Swaps in a nanobody against geranylgeranylglyceryl phosphate synthase

The surface patch considered here asks a binder to do several chemically different things at once. Part of it is greasy, part of it carries positively charged lysine and arginine side chains, an acidic residue sits close to one of those positive charges, and much of the rest is loop whose exposed backbone can hydrogen-bond with a partner. A binder therefore needs apolar surface, well-placed charge and polar groups, all within a small area. The target is geranylgeranylglyceryl phosphate synthase from an unclassified Gilvibacter, and the binder is a nanobody, a single antibody domain that makes contact mostly through three loops, CDR1, CDR2 and CDR3. Structures and outcomes alike were computed, not measured: a structure prediction model judged each interface, and every effect on binding below is that model's estimate.

Target sequence: MDTQRQTSIIQALVSAAESGKQQLAILVDPDKFDPASANEFLKRIPKQTTHLFVGGSEVPKDATAGTVASLRSAGLPIVLFPGDYDQLTNAADAVLFLSLYSGDNPEYLIGQQRKATSFLRHSTLEVIPTAYLLIDGGNQSAVARVTQTQALSQDNVDTVVEVALAAQYCGARCVYLEAGSGALKPVRPEIISAVRAAINLPLIVGGGIRSEAQMKTAYDAGANLLVMGTVFENHNR

Starting nanobody: QVQLQESGGGLVQPGGSLRLSCAASGTSVDDNNMGWYRQAPGKERELVASIPNNGWIRYAESVEGRFTISRDNVKNTLYLQMNSLKPEDTAMYYCRDITEGSWGQGTQVTVSS

The two are predicted to dock like this:
């Protein structure tokens, strides 16, 4: 019985980080995406794109599965980035199983995550324990409001490092520094560098990255995978 | 610029095997996201298998366990090993540099009962 096993998405991310390959995820919000336009969309994303992330804050019921299906022809890993456990679908390859380590709200550390387990224990999705750290992007994040937490200050590098390291000790498989959708400023290179030096996990950075120069700054500081939204491609080509 | 040249197609009986090759120039099969697609008459072109630059391989559900994608960095060549072929696998097969958006000319695979 010959079954070919696929390398896991987290293992591929680790291997790419170790070999110095820069990774890029394009975030697709099903609420703002027309599946009929998927082929044209795929022609417009940056050539260096390595992943498609799918998720949003106000996603219509069942829209995620249709969005994922329309994107499968890209031949890239499709990773769910859910704002809500209703966004889970077996059509994707993996899910970032986010735990909000910034702030002080156990509901978003483990409470919401419990609600996803009835789906996940019977799913085909690779589950990627992901430490999600909200960083102050210069505006009030919808995530901070909904979760009743404060984003971590970009002036307090030591606190960000402590949270990231604690998450690693708690078993996270990667760390995600999130400046927020619509952030006015991305995560500073000083924070990225300090976290990179402290952890031995893949480091994901997103929010407010709108140009090739900002991408270079984040990669040079030690980010392994950057996340950008679909609006970026119209303004950063 | 980027050139992709497929070979290895042909006529084969059900249950048979073929190995497709795609010789690439002007691009790197190791550095770019690469894939095999197919198009049957009257159908849209569909992904068969891909190997992105990070090494994470995807197979279409209809071919998983029967087809194997691989690459040879020295020869700059992408391969598709196709085993246990079925009539439903009959199609024109295309090599693609997904990163550059480039297509080969295609090679015909016909599985005849």
């Amino acid at each position: 019985m010959d079954t070919q096993r696929q390398t896991s998405i987290i293992q591929a991310l680790v291997s790419a980080a170790e070999s110095g390959k820069q990774q890029l995820a394009i975030l697709v919000d099903p609420d703002k995406f027309d599946p009929a336009s998927a082929n044209e969309f795929l022609k417009r994303i940056p050539k260096q794109t390595t992943h498609l992330f799918v998720g949003g804050s106000e996603v219509p019921k069942d829209a995620t599965a249709g969005t994922v299906a329309s994107l499968r022809s890209a031949g890239l890993p499709i990773v769910l980035f859910p704002g809500d456990y209703d966004q889970l679908t077996n059509a994707a390859d993996a899910v970032l199983f986010l735990s909000l380590y910034s702030g002080d709200n156990p509901e978003y550390l483990i409470g919401q995550q419990r609600k996803a387990t009835s789906f996940l224990r019977h799913s085909t999705l690779e589950v990627i324990p992901t430490a999600y750290l909200l960083i102050d992007g210069g505006n009030q994040s919808a995530v901070a409001r909904v979760t009743q937490t404060q984003a971590l200050s970009q002036d307090n590098v030591d606190t960000v490092v402590e949270v990231a390291l604690a998450a690693q000790y708690c078993g996270a498989r990667c760390v995600y520094l999130e400046a927020g959708s619509g952030a006015l400023k991305p995560v500073r290179p000083e924070i990225i560098s300090a976290v990179r030096a402290a952890i031995n996990l893949p480091l994901i950075v997103g929010g407010g990255i709108r140009s090739e120069a900002q991408m270079k700054t984040a990669y040079d500081a030690g980010a392994n995978l950057l996340v950008m939204g679909t609006v970026f491609e119209n303004h950063n080509r | 610029q980027v050139q992709l040249q497929e070979s290895g197609g042909g006529l084969v009986q059900p249950g048979g095997s073929l190995r497709l090759s795609c010789a690439a120039s002007g691009t790197s099969v190791d550095d770019n996201n690469m894939g095999w697609y197919r198009q049957a008459p009257g159908k849209e072109r569909e992904l068969v298998a891909s190997i992105p630059n990070n090494g994470w391989i995807r197979y279409a559900e209809s071919v998983e366990g029967r087809f194997t994608i691989s690459r040879d960095n020295v020869k700059n060549t992408l391969y598709l090993q196709m085993n246990s072929l079925k009539p439903e696998d009959t199609a024109m097969y295309y090599c693609r540099d997904i990163t550059e958006g480039s297509w080969g000319q295609g090679t015909q695979v016909t599985v005849s009962s």

Residues are numbered sequentially along each chain as shown, so the nanobody numbers do not follow an antibody scheme.

In the starting model, CDR2 did much of the work. Trp56 lay against the target's Ser8, Ile9, Pro77 and Asp93, and Arg58 formed a salt bridge with Asp93. Asn33 in CDR1 reached the backbone of Thr49, and Glu100 in CDR3 paired with Lys47. This design was the first incumbent, and each mutant carried one swap relative to the incumbent of its moment.

The first mutant carried Glu100→Asp, in CDR3. Glu100 had rested against the target's Lys47 and formed a salt bridge with it. The mutant was predicted to bind more weakly, so the starting design remained the incumbent. Asp100 kept the negative charge but made only slight contact with Lys47. The likely reason is length: aspartate is one carbon shorter than glutamate and may not have reached far enough.

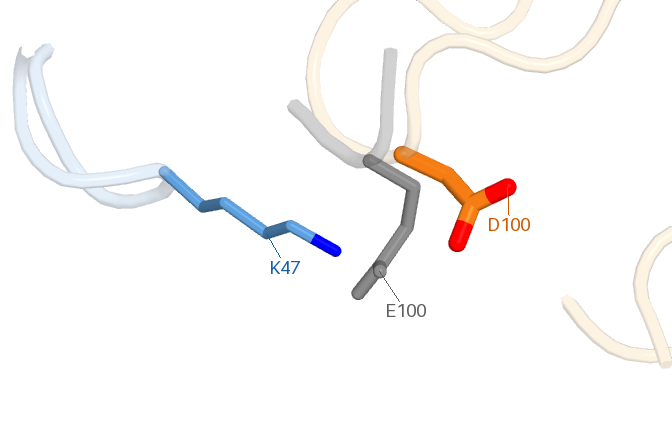
Close-up of Glu100→Asp beside the target's Lys47, with the old side chain in gray, the new one in orange and the target residue in blue. The close-ups each come from a single predicted structure, whose polar contacts are dashed; the description keeps to bonds found in a majority of the models.

Next came Trp56→Asp, in CDR2. The tryptophan had covered Ser8, Ile9, Pro77 and Asp93 of the target, and its side chain had hydrogen-bonded to the backbone of Thr7. The swap was predicted to destabilize the complex severely, and it was dropped. The model could not place the mutant's interface with confidence, so there are no new contacts to interpret. A plausible reason is that a small, charged side chain cannot replace a broad aromatic one over apolar residues, least of all with the target's own Asp93 nearby.

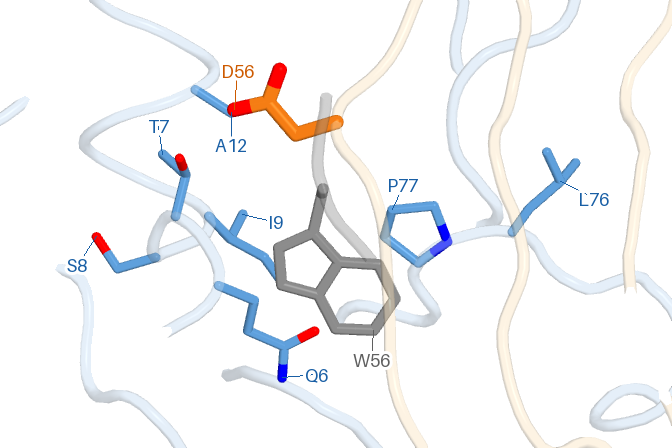
Close-up of Trp56→Asp with the target's Gln6, Thr7, Ser8, Ile9, Ala12, Leu76 and Pro77.

Asn33→Asp changed CDR1, still on the starting design. Asn33 had made a side-chain hydrogen bond to the backbone of the target's Thr49 and had leaned on Leu76. By the model, the mutant was much less likely to bind, and the incumbent stood. Again the interface could not be placed reliably. Asparagine and aspartate are nearly the same size, so the added negative charge is the probable culprit, in a spot where a neutral side chain had sat against a leucine.

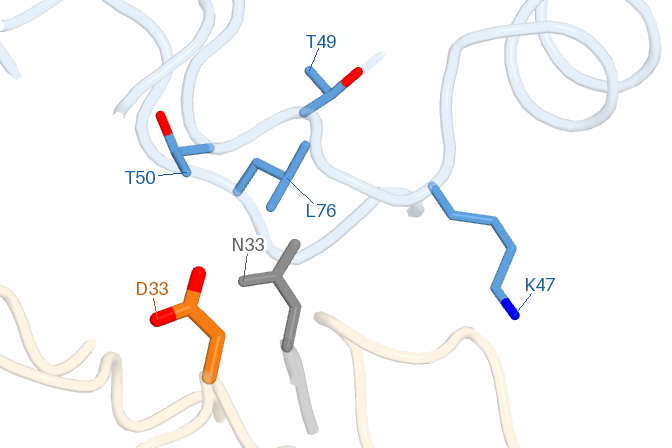
Close-up of Asn33→Asp with the target's Lys47, Thr49, Thr50 and Leu76.

Arg58→Val was the next swap, in CDR2. Arg58 had formed a salt bridge with the target's Asp93 and hydrogen-bonded to the backbone of Leu76, although it also sat near the like-charged Arg72. The predicted effect was strongly negative, and Arg58 was kept. This mutant, too, gave no trustworthy placement at the interface. Valine has neither charge nor hydrogen-bonding groups in its side chain, so it could not have replaced either favorable interaction.

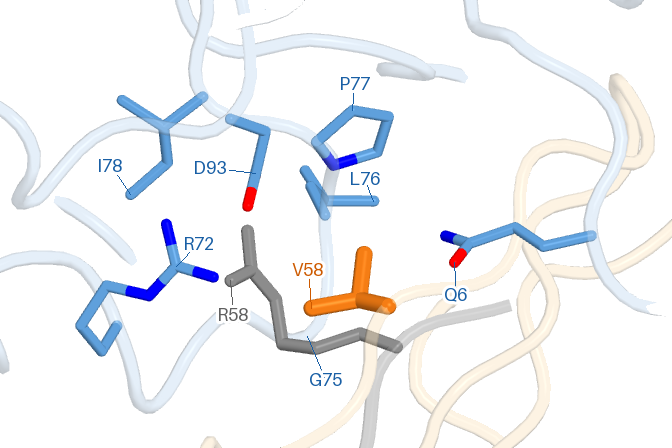
Close-up of Arg58→Val with the target's Gln6, Arg72, Gly75, Leu76, Pro77, Ile78 and Asp93.

The neighboring residue was changed in Tyr59→Ile. Tyr59, at the end of CDR2, had made no lasting contact with the target. This mutant was expected to be a stronger binder than the starting design, and it became the incumbent. Ile59 only grazed the target's Gln4, which is too little to explain the gain. The contacts leave the cause open.

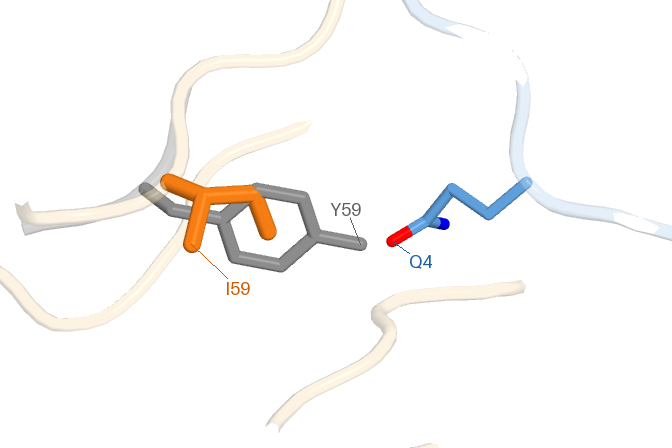
Close-up of Tyr59→Ile with the target's Gln4.

With Ile59 in place, Arg58→Val was tried again. The arginine still held its salt bridge with Asp93 and its hydrogen bond to the backbone of Leu76, with Arg72 close by. The mutant was once more predicted to bind far more weakly, and the incumbent was unchanged. This time the interface could be read. Val58 nestled against Gly75, Leu76 and Pro77, Leu47 of the nanobody met Gly75, and Trp56 met Ala12. That extra apolar contact evidently did not make up for what was missing, most likely the charge pairing with Asp93.

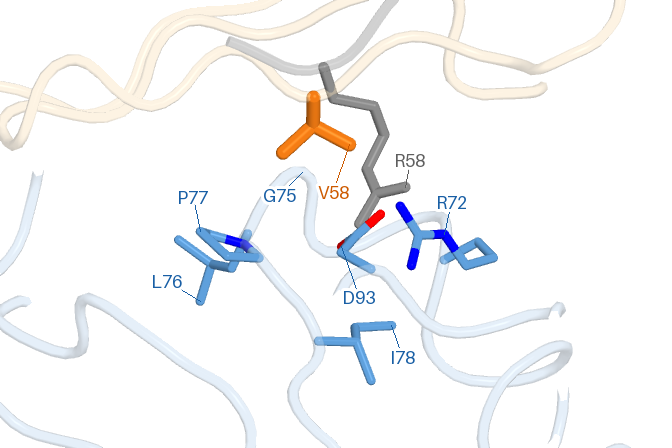
Close-up of Arg58→Val, in the design with Ile59, with the target's Arg72, Gly75, Leu76, Pro77, Ile78 and Asp93.

Trp56→Ser returned to the center of CDR2. In the incumbent, Trp56 covered the target's Ile9, Pro77 and Asp93. The swap was predicted to weaken binding by a wide margin, and it was not kept. Ser56 made only faint contact with Thr7, Ile9, Ala12 and Pro77. Nearby, Gly55 and Ile57 picked up backbone hydrogen bonds to Thr7, but Ile57 lost the one to Gln6 and Arg58 lost its bond to the backbone of Leu76. Serine is probably too small and too polar to fill the space the aromatic ring had occupied.

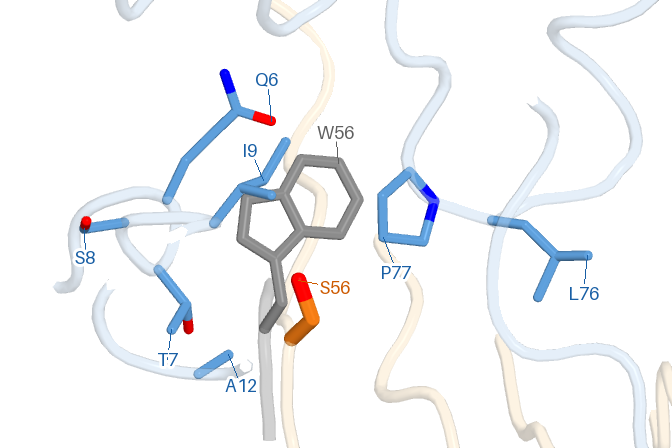
Close-up of Trp56→Ser with the target's Gln6, Thr7, Ser8, Ile9, Ala12, Leu76 and Pro77.

Asn53→Asp was also made in CDR2. The backbone of Asn53 had hydrogen-bonded to the target's Lys21. The mutant was expected to be a weaker binder, and the design with Ile59 alone stayed the incumbent. Asp53 was left with a fleeting contact to Lys21, even though opposite charges might have been expected to attract. Around it, Asn33 traded the backbone of Thr49 for that of Gly75 and came away from Leu76, while Asn54 lost its hydrogen bond to Gln23. The loss may reflect this wider disturbance more than anything at Lys21 itself.

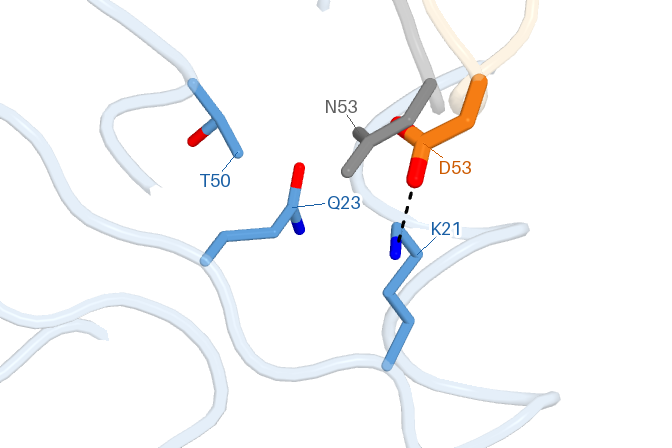
Close-up of Asn53→Asp with the target's Lys21, Gln23 and Thr50.

Arg96→Lys altered the start of CDR3. Arg96 had merely brushed the target's Ser73. The predicted effect was positive, and the mutant, now with Ile59 and Lys96, became the incumbent. Lys96 made no lasting contact with the target at all. The swap keeps the positive charge, and nothing in the contacts accounts for the improvement.

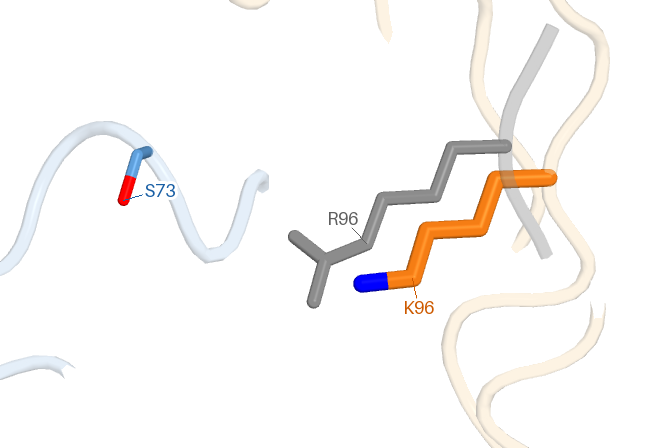
Close-up of Arg96→Lys with the target's Ser73.

Arg58→Tyr put an aromatic residue at a position already probed with valine. Arg58 retained its salt bridge with Asp93, its bond to the backbone of Leu76 and its uneasy closeness to Arg72. By the model, the mutant was less likely to bind, though the drop was smaller than with valine, and the incumbent held. Tyr58 stacked against Arg72, and Tyr37, Leu47 and Ile98 of the nanobody gained contacts with Ser73, Arg72 and Gly75 respectively. In exchange, Asp30 lost its salt bridge and backbone hydrogen bond to Lys21, and Asn53 lost a hydrogen bond to Gln23. A neutral tyrosine, whatever surface it covers, cannot form the salt bridge with Asp93.

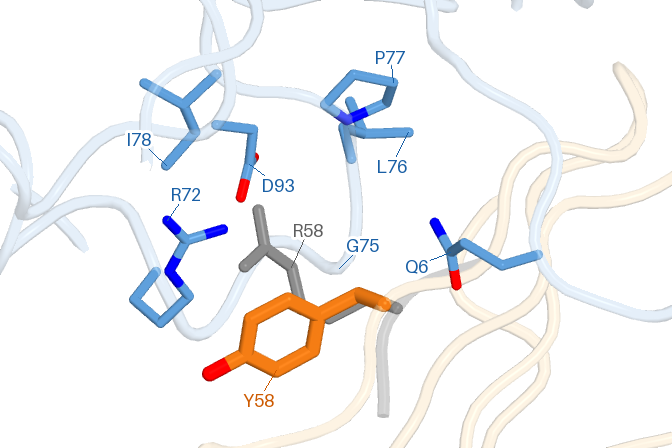
Close-up of Arg58→Tyr with the target's Gln6, Arg72, Gly75, Leu76, Pro77, Ile78 and Asp93.

Arg58→Asp reversed the charge at the same place, where the arginine had paired with Asp93 and lain near Arg72. The complex was predicted to be greatly destabilized, and the swap was rejected. Asp58 did form a salt bridge with Arg72, but it now sat close to the like-charged Asp93, and Ile57 lost its backbone hydrogen bond to Gln6. The new attraction seems not to have offset the repulsion and the lost pairing.

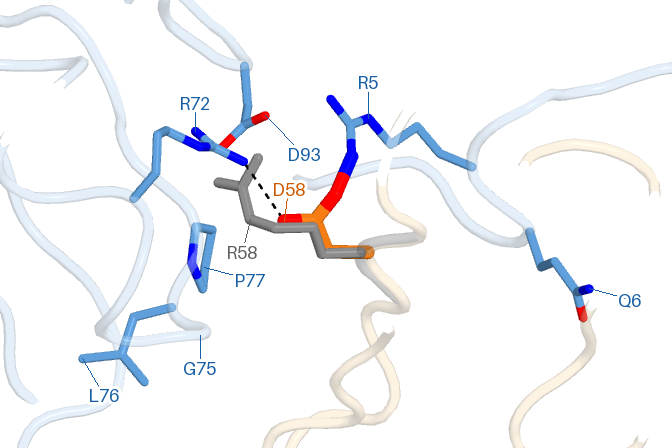
Close-up of Arg58→Asp with the target's Arg5, Gln6, Arg72, Gly75, Leu76, Pro77 and Asp93.

Pro52→Gln changed a CDR2 residue that had made only light contact with the target's Gly75 and Pro77. The mutant was expected to be a much weaker binder, and Pro52 stayed for the time being. On paper the glutamine did well, with a hydrogen bond to the backbone of Gly75 and contact with Leu76 and Pro77. Yet Asn33 pulled away from Leu76, and Thr99 from Lys47. One reading is that a long polar side chain is poorly suited to a mostly apolar spot, and that the new bond did not repay the disruption.

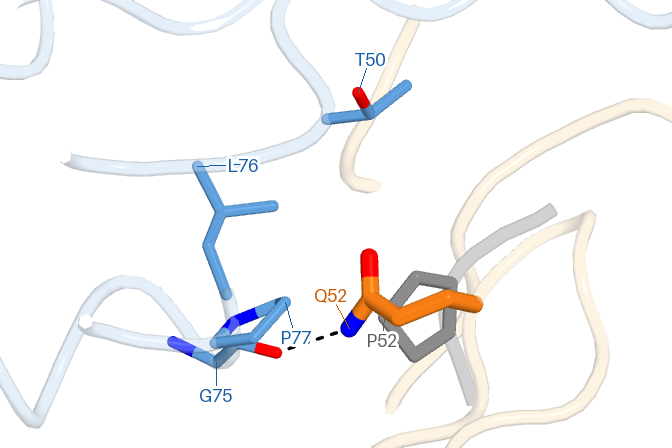
Close-up of Pro52→Gln with the target's Thr50, Gly75, Leu76 and Pro77.

Asn33→Ser went back to CDR1. Asn33 had bonded to the backbone of Thr49 and rested on Leu76. The predicted effect was strongly negative, and the incumbent was retained. Ser33 only skimmed Leu76, and its bond to Thr49 was gone. Asn53 and Asn54 also lost contacts with Gln23. Serine is polar and uncharged like asparagine, but shorter, so reach is the likely shortfall.

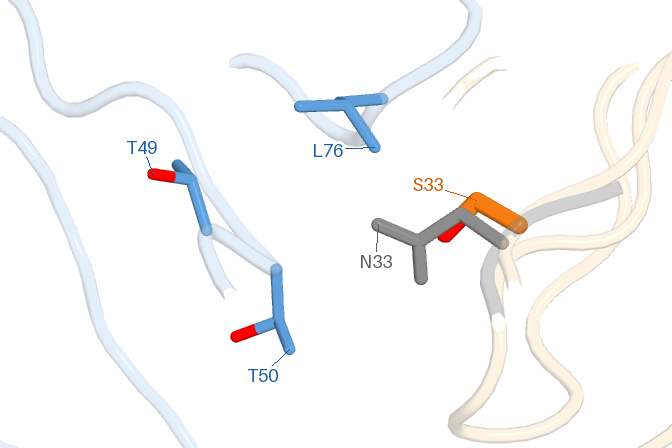
Close-up of Asn33→Ser with the target's Thr49, Thr50 and Leu76.

Ile98→His followed in CDR3, where the isoleucine had only lightly touched the target's Ala74 and Gly75. The swap was predicted to weaken binding greatly and went no further. Locally, His98 gained a hydrogen bond to the backbone of Ala74 and fuller contact with that residue, and Trp56 regained its bond to the backbone of Thr7. Farther off, Asp30 lost its backbone bond to Lys21, Asn53 its bond to Gln23, and Asn54 its contact with Ala12. The larger, more polar ring may have shifted the nanobody enough to cost it those interactions.

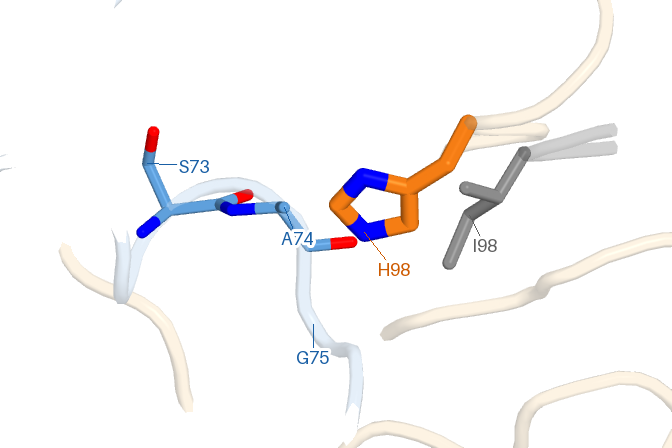
Close-up of Ile98→His with the target's Ser73, Ala74 and Gly75.

Arg58→Thr tested a small polar residue in place of the arginine that bridged to Asp93 and bonded to the backbone of Leu76. The mutant was much less likely to bind, by the model, and Arg58 remained. No dependable interface emerged. Threonine can hydrogen-bond, but it is short and uncharged, so the pairing with Asp93 was again out of reach.

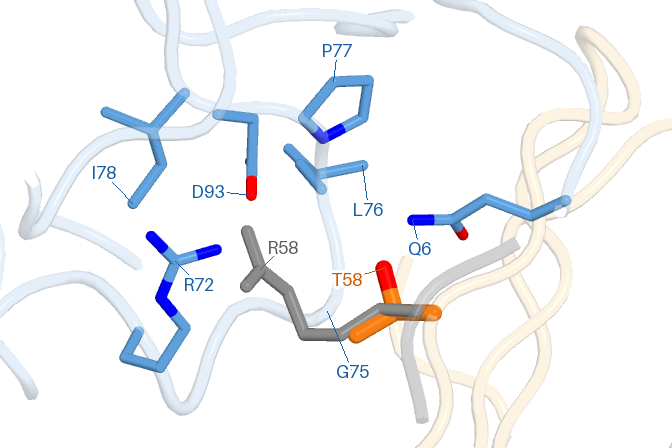
Close-up of Arg58→Thr with the target's Gln6, Arg72, Gly75, Leu76, Pro77, Ile78 and Asp93.

Pro52→Ile revisited the CDR2 proline and its light contact with Gly75 and Pro77. The swap was predicted to strengthen binding, and the mutant became the incumbent, carrying Ile52, Ile59 and Lys96. Ile52 settled against the target's Thr50, Leu76 and Pro77. Its larger apolar side chain probably suits the greasy part of the patch, in keeping with the poor result for glutamine.

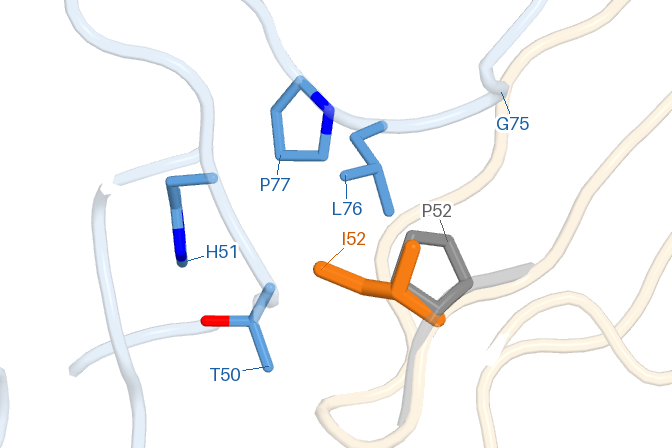
Close-up of Pro52→Ile with the target's Thr50, His51, Gly75, Leu76 and Pro77.

Glu100→Gln removed the charge at the CDR3 position that had formed the salt bridge with Lys47. The model saw essentially no difference in binding, and the incumbent was kept. Gln100 replaced the salt bridge with a hydrogen bond to Lys47. Glutamine is about as long as glutamate, so reach may matter more here than charge, which also fits the weaker result for the shorter aspartate.

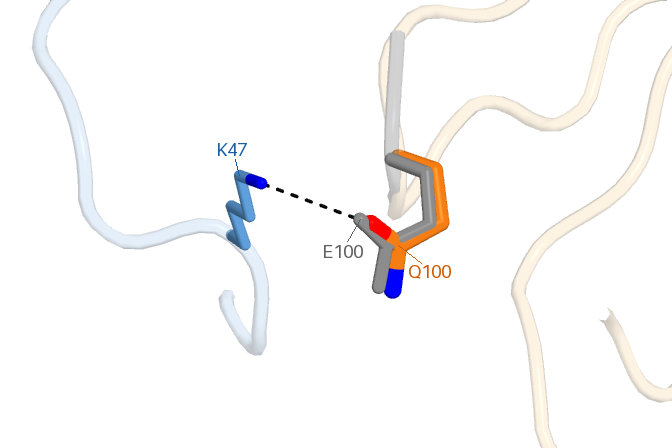
Close-up of Glu100→Gln with the target's Lys47.

The best design overall was therefore the one carrying Pro52→Ile/Tyr59→Ile/Arg96→Lys, which was predicted to bind far more strongly than the starting nanobody.

Best design: QVQLQESGGGLVQPGGSLRLSCAASGTSVDDNNMGWYRQAPGKERELVASIINNGWIRIAESVEGRFTISRDNVKNTLYLQMNSLKPEDTAMYYCKDITEGSWGQGTQVTVSS

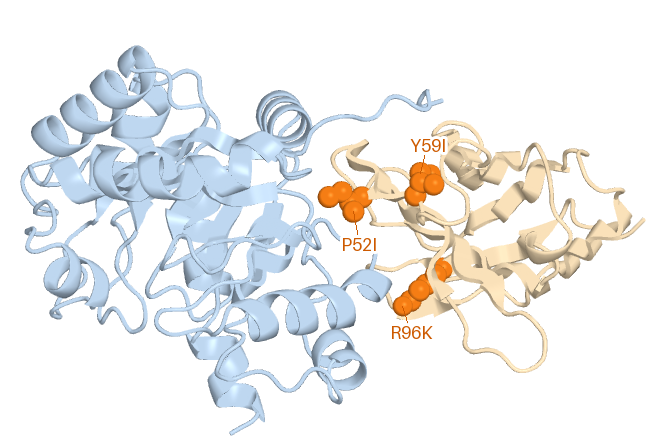
The whole final complex, with the target in pale blue, the nanobody in pale orange and the side chains that differ from the start shown as orange spheres.

Taken together, the predictions favor a binder that meets this target with a few specific side chains, most of them in CDR2. Position 56 wants a large aromatic residue: Trp56 covers Ile9, Leu76, Pro77 and Asp93 in the best design, and both small polar or charged replacements were heavily penalized. Position 58 wants arginine, which pairs with Asp93 and bonds to the backbone of Leu76. Valine, threonine, tyrosine and aspartate all did worse, tyrosine least badly. Position 52 favors an apolar side chain such as isoleucine against Thr50, Leu76 and Pro77, and disfavors glutamine.

In CDR1, position 33 favors asparagine, neutral and long enough to reach the backbone of Thr49; the charged and the shorter substitutes both failed by a wide margin. Position 53 favors asparagine over aspartate. In CDR3, position 100 needs a side chain long enough to reach Lys47, with glutamate and glutamine about equal, and position 98 favors isoleucine over histidine. Isoleucine at 59 and lysine at 96 are also favored, but their contacts do not say why, so they are weaker guides to other designs.

The thing to avoid is judging a swap by its new contacts alone. Several mutants gained a hydrogen bond or a salt bridge at the changed position and were still predicted to bind worse, often while contacts elsewhere were lost.